# An antibody against ribonuclease H, edit by edit

The target, ribonuclease H from Micrococcales: MTAAPGNPPAPHGLHHVELWVPVHERTLGPWGWLLGRLGYACTSTWADGSRWDLGDTYLVLESGPDVQPVPHDRVRPGVNHLAFWAGAPGDVDTLMRDAVGRGWQPLFADRYPHAGGPDHYAGYLEDGDGFEVELVAAPEVVTPRPAA

The starting antibody Fv: VH: EVQLQESGPSLVKPSQTLSLTCSVTGDSIEDLDWSWIRKFPGNKLEYMGYINVSGNPNYHPSLKSRISITRDTSKNQYYLQLNSVTTEDTATYYCASYPGLVWGAGTTVTVSS VL: DIVLTQSPATLSVTPGDSVSLSCRASQSIFSFFHWYQQKSHESPRLLIKYDTDRESGIPSRFSGSGSGTDFTLSINSVETEDFGMYFCQQIASKRHTFGGGTKLEIK

Predicted complex (target, then binder):
Amino acid sequence: MTAAPGNPPAPHGLHHVELWVPVHERTLGPWGWLLGRLGYACTSTWADGSRWDLGDTYLVLESGPDVQPVPHDRVRPGVNHLAFWAGAPGDVDTLMRDAVGRGWQPLFADRYPHAGGPDHYAGYLEDGDGFEVELVAAPEVVTPRPAA
Amino acid sequence: EVQLQESGPSLVKPSQTLSLTCSVTGDSIEDLDWSWIRKFPGNKLEYMGYINVSGNPNYHPSLKSRISITRDTSKNQYYLQLNSVTTEDTATYYCASYPGLVWGAGTTVTVSS
Amino acid sequence: DIVLTQSPATLSVTPGDSVSLSCRASQSIFSFFHWYQQKSHESPRLLIKYDTDRESGIPSRFSGSGSGTDFTLSINSVETEDFGMYFCQQIASKRHTFGGGTKLEIK
């Protein structure tokens, strides 16, 4: 019955991601808009960075003195893109349309919404610095509930 | 309400540089991407390129060697330069919010000796 | 480049008629697609954005439908002010393209 004292909570994914960007001021508009629409809250801002929290996970956007101010090259070994849960399929469609003109461009529009496979509903966006994001629809999972 | 107004010369000689200004009111040009589009005689529309919220331009490949799109955020203006013009560059030039939701009134430029 | 093909090139109608204008894309573009009206000596006027979203101030007789590669602009009960050019535009890539236009004229 008793839990052992001092046991950490069970793991539930990434703790955080730190994204180094060429110029934080330039990144803040497009990423702040997108992260806000995805439910992230900006919980901290400093001269060259910001922190964005959702639940137990956070993202840091930062351009510090160690960051080279060059565009991201997502075809080098490393991170190709980040993928975010973005709600139902209709929410993904809405985000994809709203993102155009806010510093985001659609990728793979000819295969939308299944560019990632026939059972995967997602949209892909690229920012002005070469970062790619994926907006993934959650499958509708109906948790059984007693009849009301 | 966002409004856009083109300004610049109506006549340019062949081989010269065409320079146009778009003045934007009702929004900061740092908040959106901004486009240049032209309409040729005969009603053909051509998308020339845009400048994004980060200040980086993107150009139609057919124009890439001759075109420059820049901005001045302190004046809330963005600019088109088209080098080495020919009579085939005679058109009405529009500035527009990307992806085309709001357009300026347009300015007609004739390239003629 | 994504090619947009508009048809017909000219459509002659009497006020009160209902019409459909077609735009076909050379590849699937989802709903990254706009319809414009342009009258003589005016700038293009956005009618329908993102395939089906009527722009504020546009009469409800205008509607957009279709998806993927085949798109239709419908005008129910054409009014005299509706005569002019109609253009489609795709925004599925950085290299936007426009259709060649459909002229809507009085019969």

The site runs from a helix carrying D93, M96 and R97 into a loop spanning V100 to Y112, with R26 and P30 to one side. Antibody residues are marked HC (heavy chain) or LC (light chain), and unmarked residues are the target's. Numbering is sequential along each chain. All structures and outcomes here are computer predictions, untested by experiment.

## Around V100 and Y112

Would Y to R at HC position 98, with F to R at LC position 32, be expected to raise or lower binding? Lower it sharply, most likely. HC Y98 lay against V100 and G101, and LC F32 against M96, R97, V100, P106 and A109. The variant has no reliable pose. Charge on that largely nonpolar patch may be costly, though neither edit is tested alone.

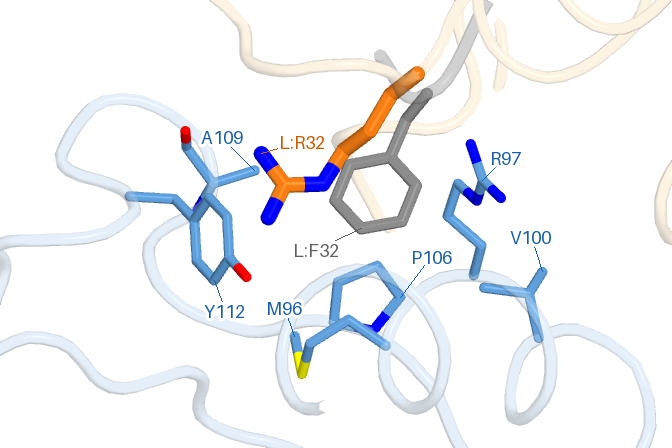
LC F to R at position 32, overlaid on the earlier pose near M96, V100 and P106, with the old side chain gray, the new orange and the target blue. Throughout, dashed lines are the polar contacts of just the one model drawn; some don't hold up in repeat predictions, and the text doesn't count them.

How does I to V at LC position 91, with A to T at LC position 92, stack up against the current lead? Far behind, by prediction. LC I91 touched V100, while LC A92 grazed P106 and A109. No dependable pose emerges to explain the drop.

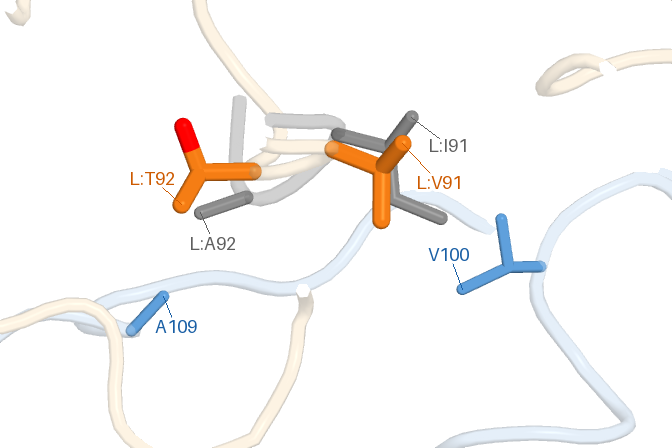
LC I to V at position 91 and A to T at 92, beside V100 and A109.

Which way does predicted affinity move with F to M at LC position 30? Downward. Methionine keeps Y112 but loses D93, and LC F32 trades V100 for Y112, a rearrangement that may be the cost.

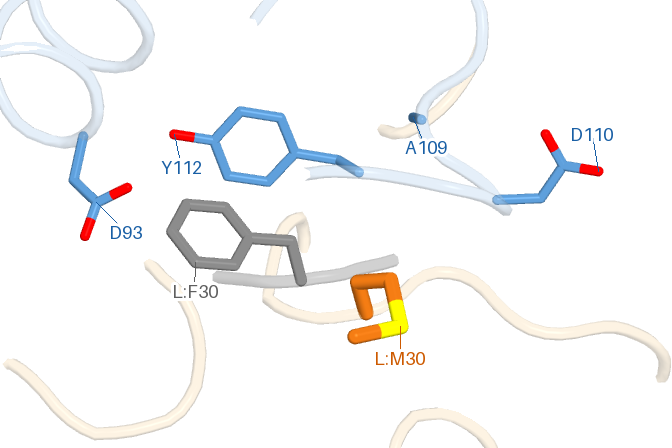
LC F to M at position 30, near D93 and Y112.

Is it true that F to Y at LC position 30, with I to L at LC position 91, is predicted to weaken binding? Yes, greatly. Tyrosine holds Y112 but drops D93, and leucine leaves V100, only brushing P106. Either change could contribute.

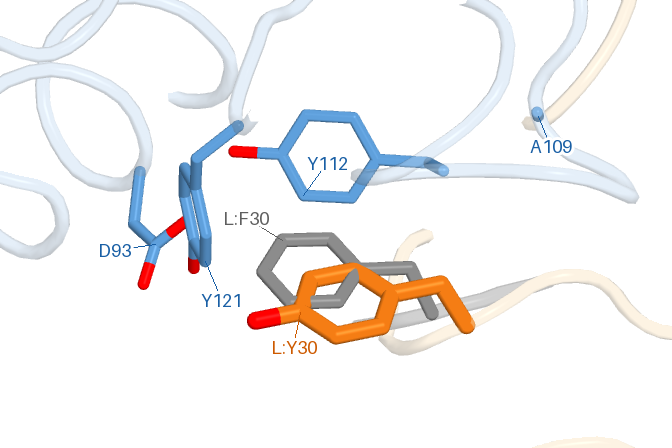
LC F to Y at position 30, near D93, Y112 and Y121.

## The R26 edge and the R97 helix

Could S to G at HC position 54 boost predicted binding? Yes, it likely does, and this becomes the current lead. Serine's contact with R26 fades, but HC V53 reaches G29, HC Y50 hydrogen-bonds to Q105, and HC D31 makes a backbone hydrogen bond with R102. Glycine's flexibility may let the loop settle.

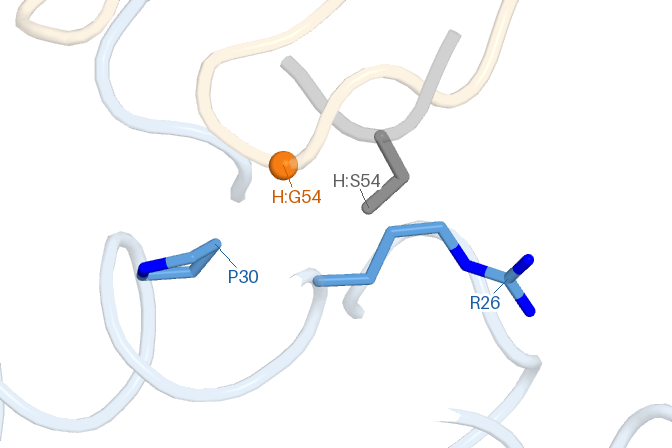
HC S to G at position 54, near R26 and P30.

Does F to W at LC position 30, with S to D at LC position 31, damage the interface? No, binding is predicted to benefit, and both edits carry forward. The larger ring keeps D93 and Y112 and picks up R97 as LC F32 releases it. Where serine hardly reached R97, aspartate forms a salt bridge.

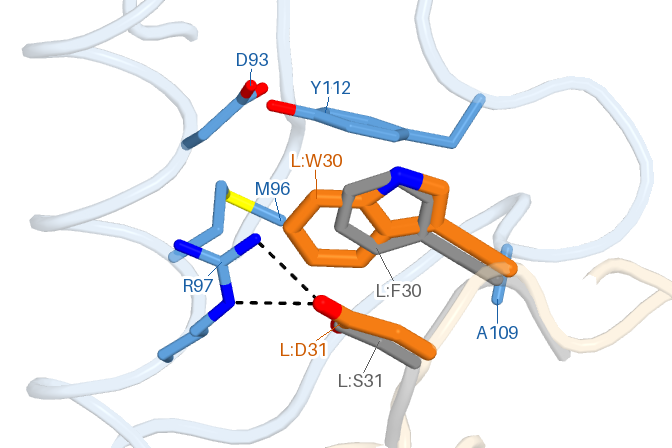
LC F to W at position 30 and S to D at 31, near D93, R97 and Y112.

Is W to L at LC position 30, with Y to Q at LC position 50, expected to strengthen or weaken binding? Weaken it greatly, most likely. Both rings rested on R97, and LC Y50 also hydrogen-bonded to its backbone. Removing both may explain why no trustworthy pose remains.

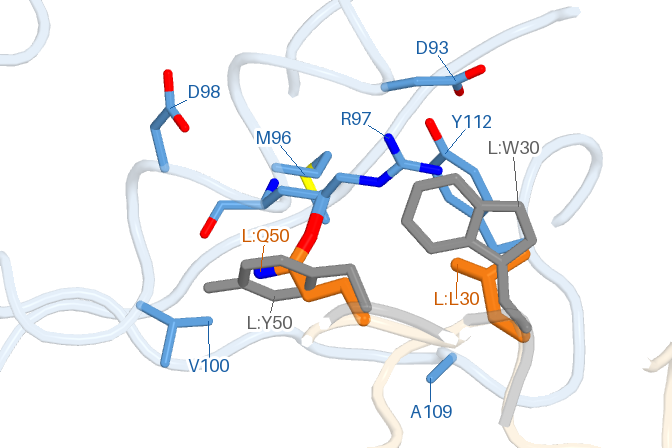
LC W to L at position 30 and Y to Q at 50, around R97.

Where does V to E at HC position 53, with W to L at LC position 30, stand against the current lead? Far behind in predicted binding. The pose becomes uncertain. HC V53 sat against P30, an unpromising partner for a charge, but the tryptophan's contacts are also given up.

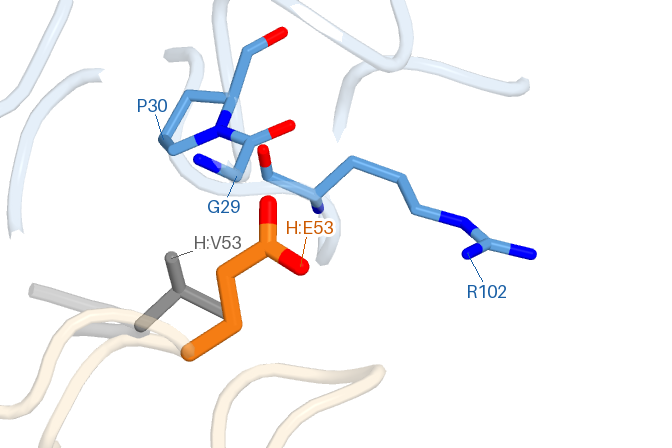
HC V to E at position 53, near G29, P30 and R102.

What happens to computed affinity with W to A at LC position 30 and S to I at LC position 93? It is expected to fall. Alanine gives up D93 and R97 and only skims Y112, while isoleucine, like serine, scarcely meets Q105. HC Y98 loses its packing against Q105, and gains elsewhere, including a salt bridge from LC K94 to E126, apparently fail to compensate.

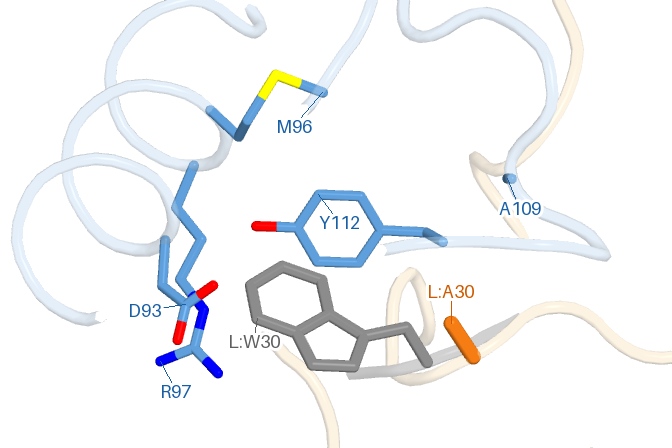
LC W to A at position 30, near D93, R97 and Y112.

Is modelled binding poorer with N to F at HC position 58 and D to Q at LC position 31? No, it is predicted to be stronger, making this the current lead. Neither residue at HC position 58 steadily touches the target. The R97 salt bridge becomes a hydrogen bond, and LC I91 slips off V100. These contacts don't explain the gain.

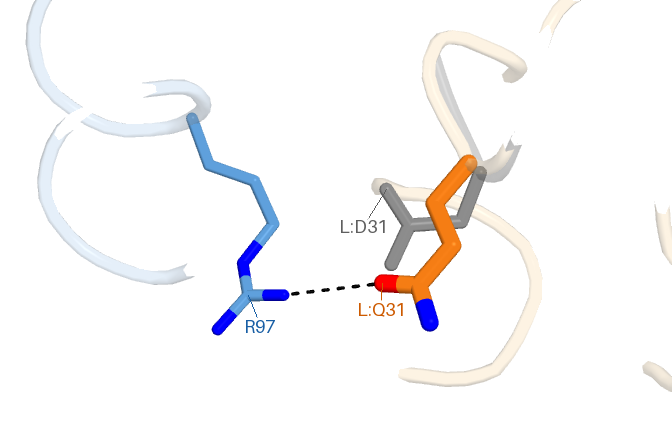
LC D to Q at position 31, beside R97.

## The G101 to Q105 stretch and its flanks

Could N to Q at HC position 56, with Y to R at HC position 98, improve predicted binding? Yes, probably, and both join the current lead. The longer glutamine keeps R26 and D129 and reaches the backbone of G128. Arginine trades tyrosine's packing for a hydrogen bond to the W104 backbone, retaining the one to Q105. HC V53 spreads onto G29, R102 and G103, though HC Y50 releases Q105. Arginine can evidently fit here, casting suspicion on its earlier partner, LC R32.

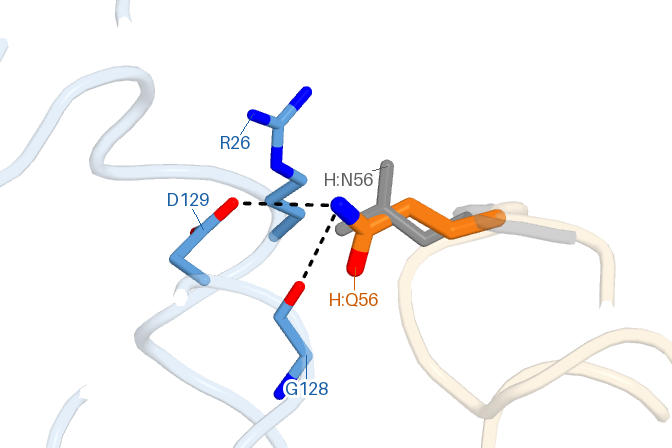
HC N to Q at position 56, near R26, G128 and D129.

Does A to L at LC position 92, with S to L at LC position 93, harm the interface? Yes, binding is expected to suffer. LC L92 keeps the backbone hydrogen bond to Q105 and adds P106 and A109, while LC L93 contributes little. But HC R98 loses W104 and LC I91 is off V100, so the bulk may displace neighbors.

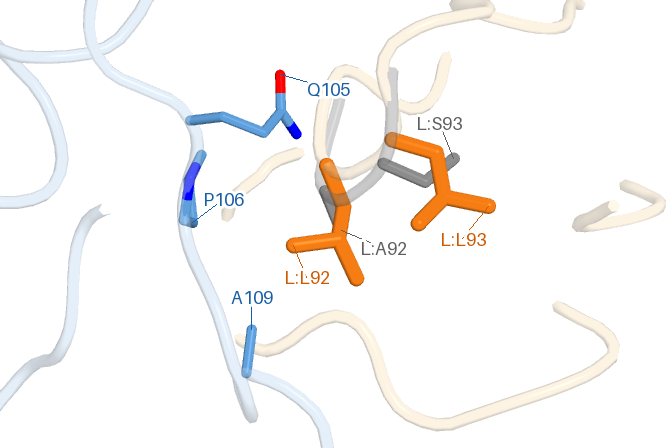
LC A to L at position 92 and S to L at 93, near Q105, P106 and A109.

Would D to L at HC position 33, with A to F at LC position 92, be predicted to raise or lower binding? Lower it a long way, most likely. Phenylalanine gains P106, L107 and A109. Leucine touches R102 and G103 but loses aspartate's hydrogen bonds to the G101 and G103 backbone, and HC D31 releases R102. That polar network may matter more than extra packing.

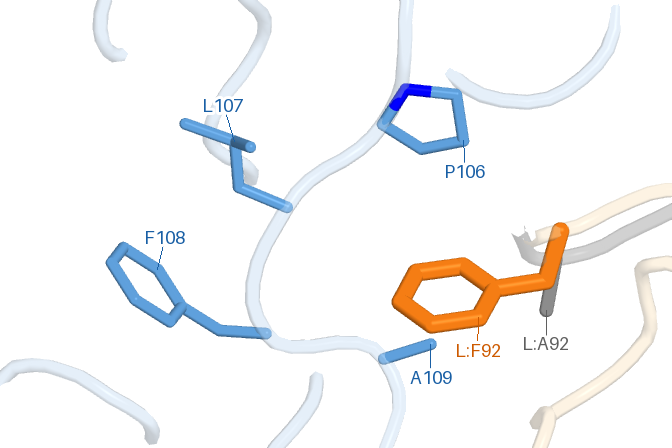
LC A to F at position 92, near P106, L107 and A109.

How does W to A at LC position 30 compare on its own? Roughly level in predicted binding, so the current lead stays. Alanine touches only Y112, but LC Q31 settles against R97 and LC D53 forms a salt bridge with it. Neighbors seem able to cover for the ring in this background.

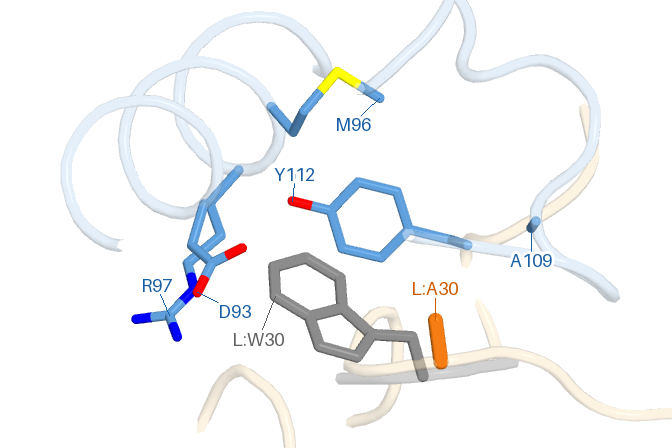
LC W to A at position 30, near D93, R97 and Y112.

Which way does modelled affinity go with I to L at LC position 91 and S to A at LC position 93? It is predicted to stay put, and neither edit is kept. Leucine preserves the V100 contact this time, and alanine remains peripheral to Q105. HC R98 loses its W104 bond without evident cost.

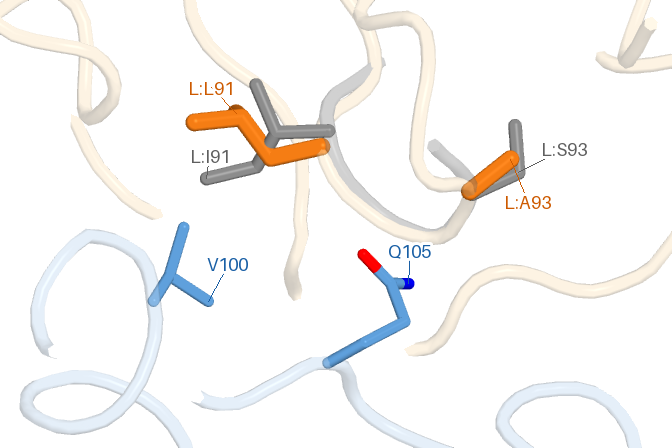
LC I to L at position 91 and S to A at 93, near V100 and Q105.

Is it true that L to P at HC position 32, with Y to E at LC position 50, reduces computed binding? Yes, severely. Proline keeps R102 and adds G101, but HC D33 loses G101 and HC D31 loses R102, perhaps because the loop is distorted. Glutamate still touches R97 but lacks tyrosine's hydrogen bond to its backbone.

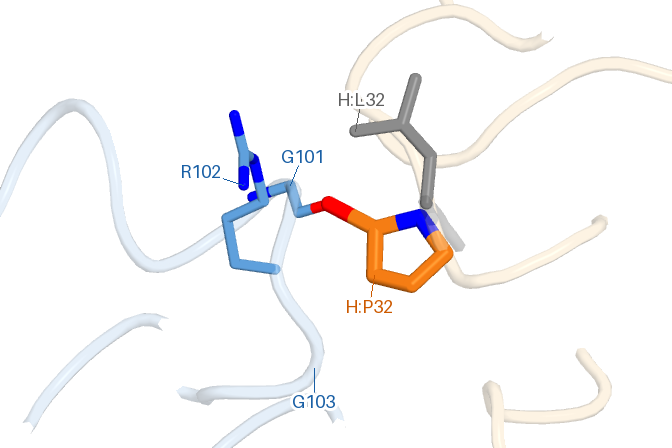
HC L to P at position 32, near G101, R102 and G103.

Could D to S at HC position 33, with R to Y at HC position 98, boost predicted binding? No, it likely reduces it. Serine loses the hydrogen bonds to G101 and G103. Tyrosine keeps Q105 and touches V100 but misses W104. Both edits loosen the hold on the loop's backbone, a plausible cause.

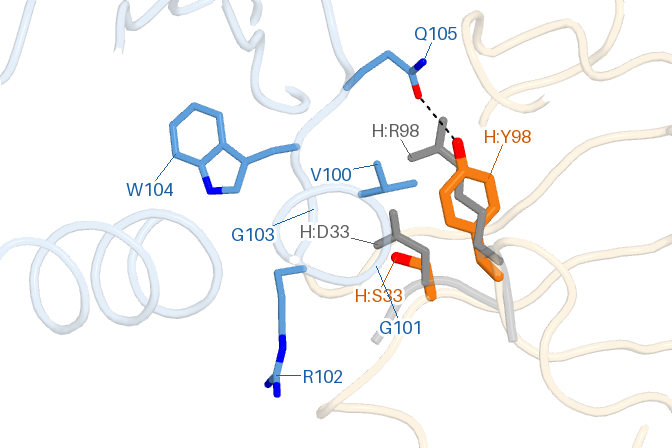
HC D to S at position 33 and R to Y at 98, along V100 to Q105.

## What this target wants

The best design, predicted to bind far better than the start, carries HC G54, Q56, F58 and R98 with LC W30 and Q31: VH: EVQLQESGPSLVKPSQTLSLTCSVTGDSIEDLDWSWIRKFPGNKLEYMGYINVGGQPFYHPSLKSRISITRDTSKNQYYLQLNSVTTEDTATYYCASRPGLVWGAGTTVTVSS VL: DIVLTQSPATLSVTPGDSVSLSCRASQSIWQFFHWYQQKSHESPRLLIKYDTDRESGIPSRFSGSGSGTDFTLSINSVETEDFGMYFCQQIASKRHTFGGGTKLEIK

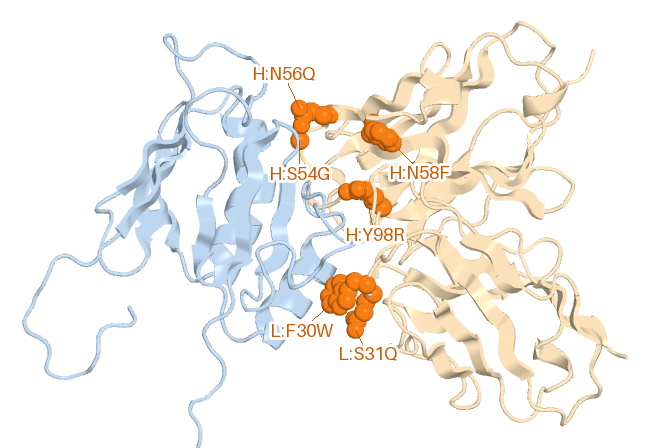
The final complex, with the target pale blue, the binder pale orange and changed side chains as orange spheres.

The predictions favor hydrogen bonds along G101 to Q105, supplied by HC D31, D33 and R98 and the backbone of LC A92. Around V100 and P106 they favor nonpolar side chains: LC F32, HC P99, and isoleucine or leucine at LC position 91. R97 suits the ring of LC Y50 and a polar partner at LC position 31, while tryptophan at LC position 30 appears dispensable in the final design. Toward P30 and D129, they favor nonpolar HC V53, flexible HC G54 and the longer amide of HC Q56.

Judging from paired edits, so tentatively, avoid charge at LC position 32 or HC position 53, bulk at LC position 92, proline at HC position 32, and replacing HC D33 or LC Y50.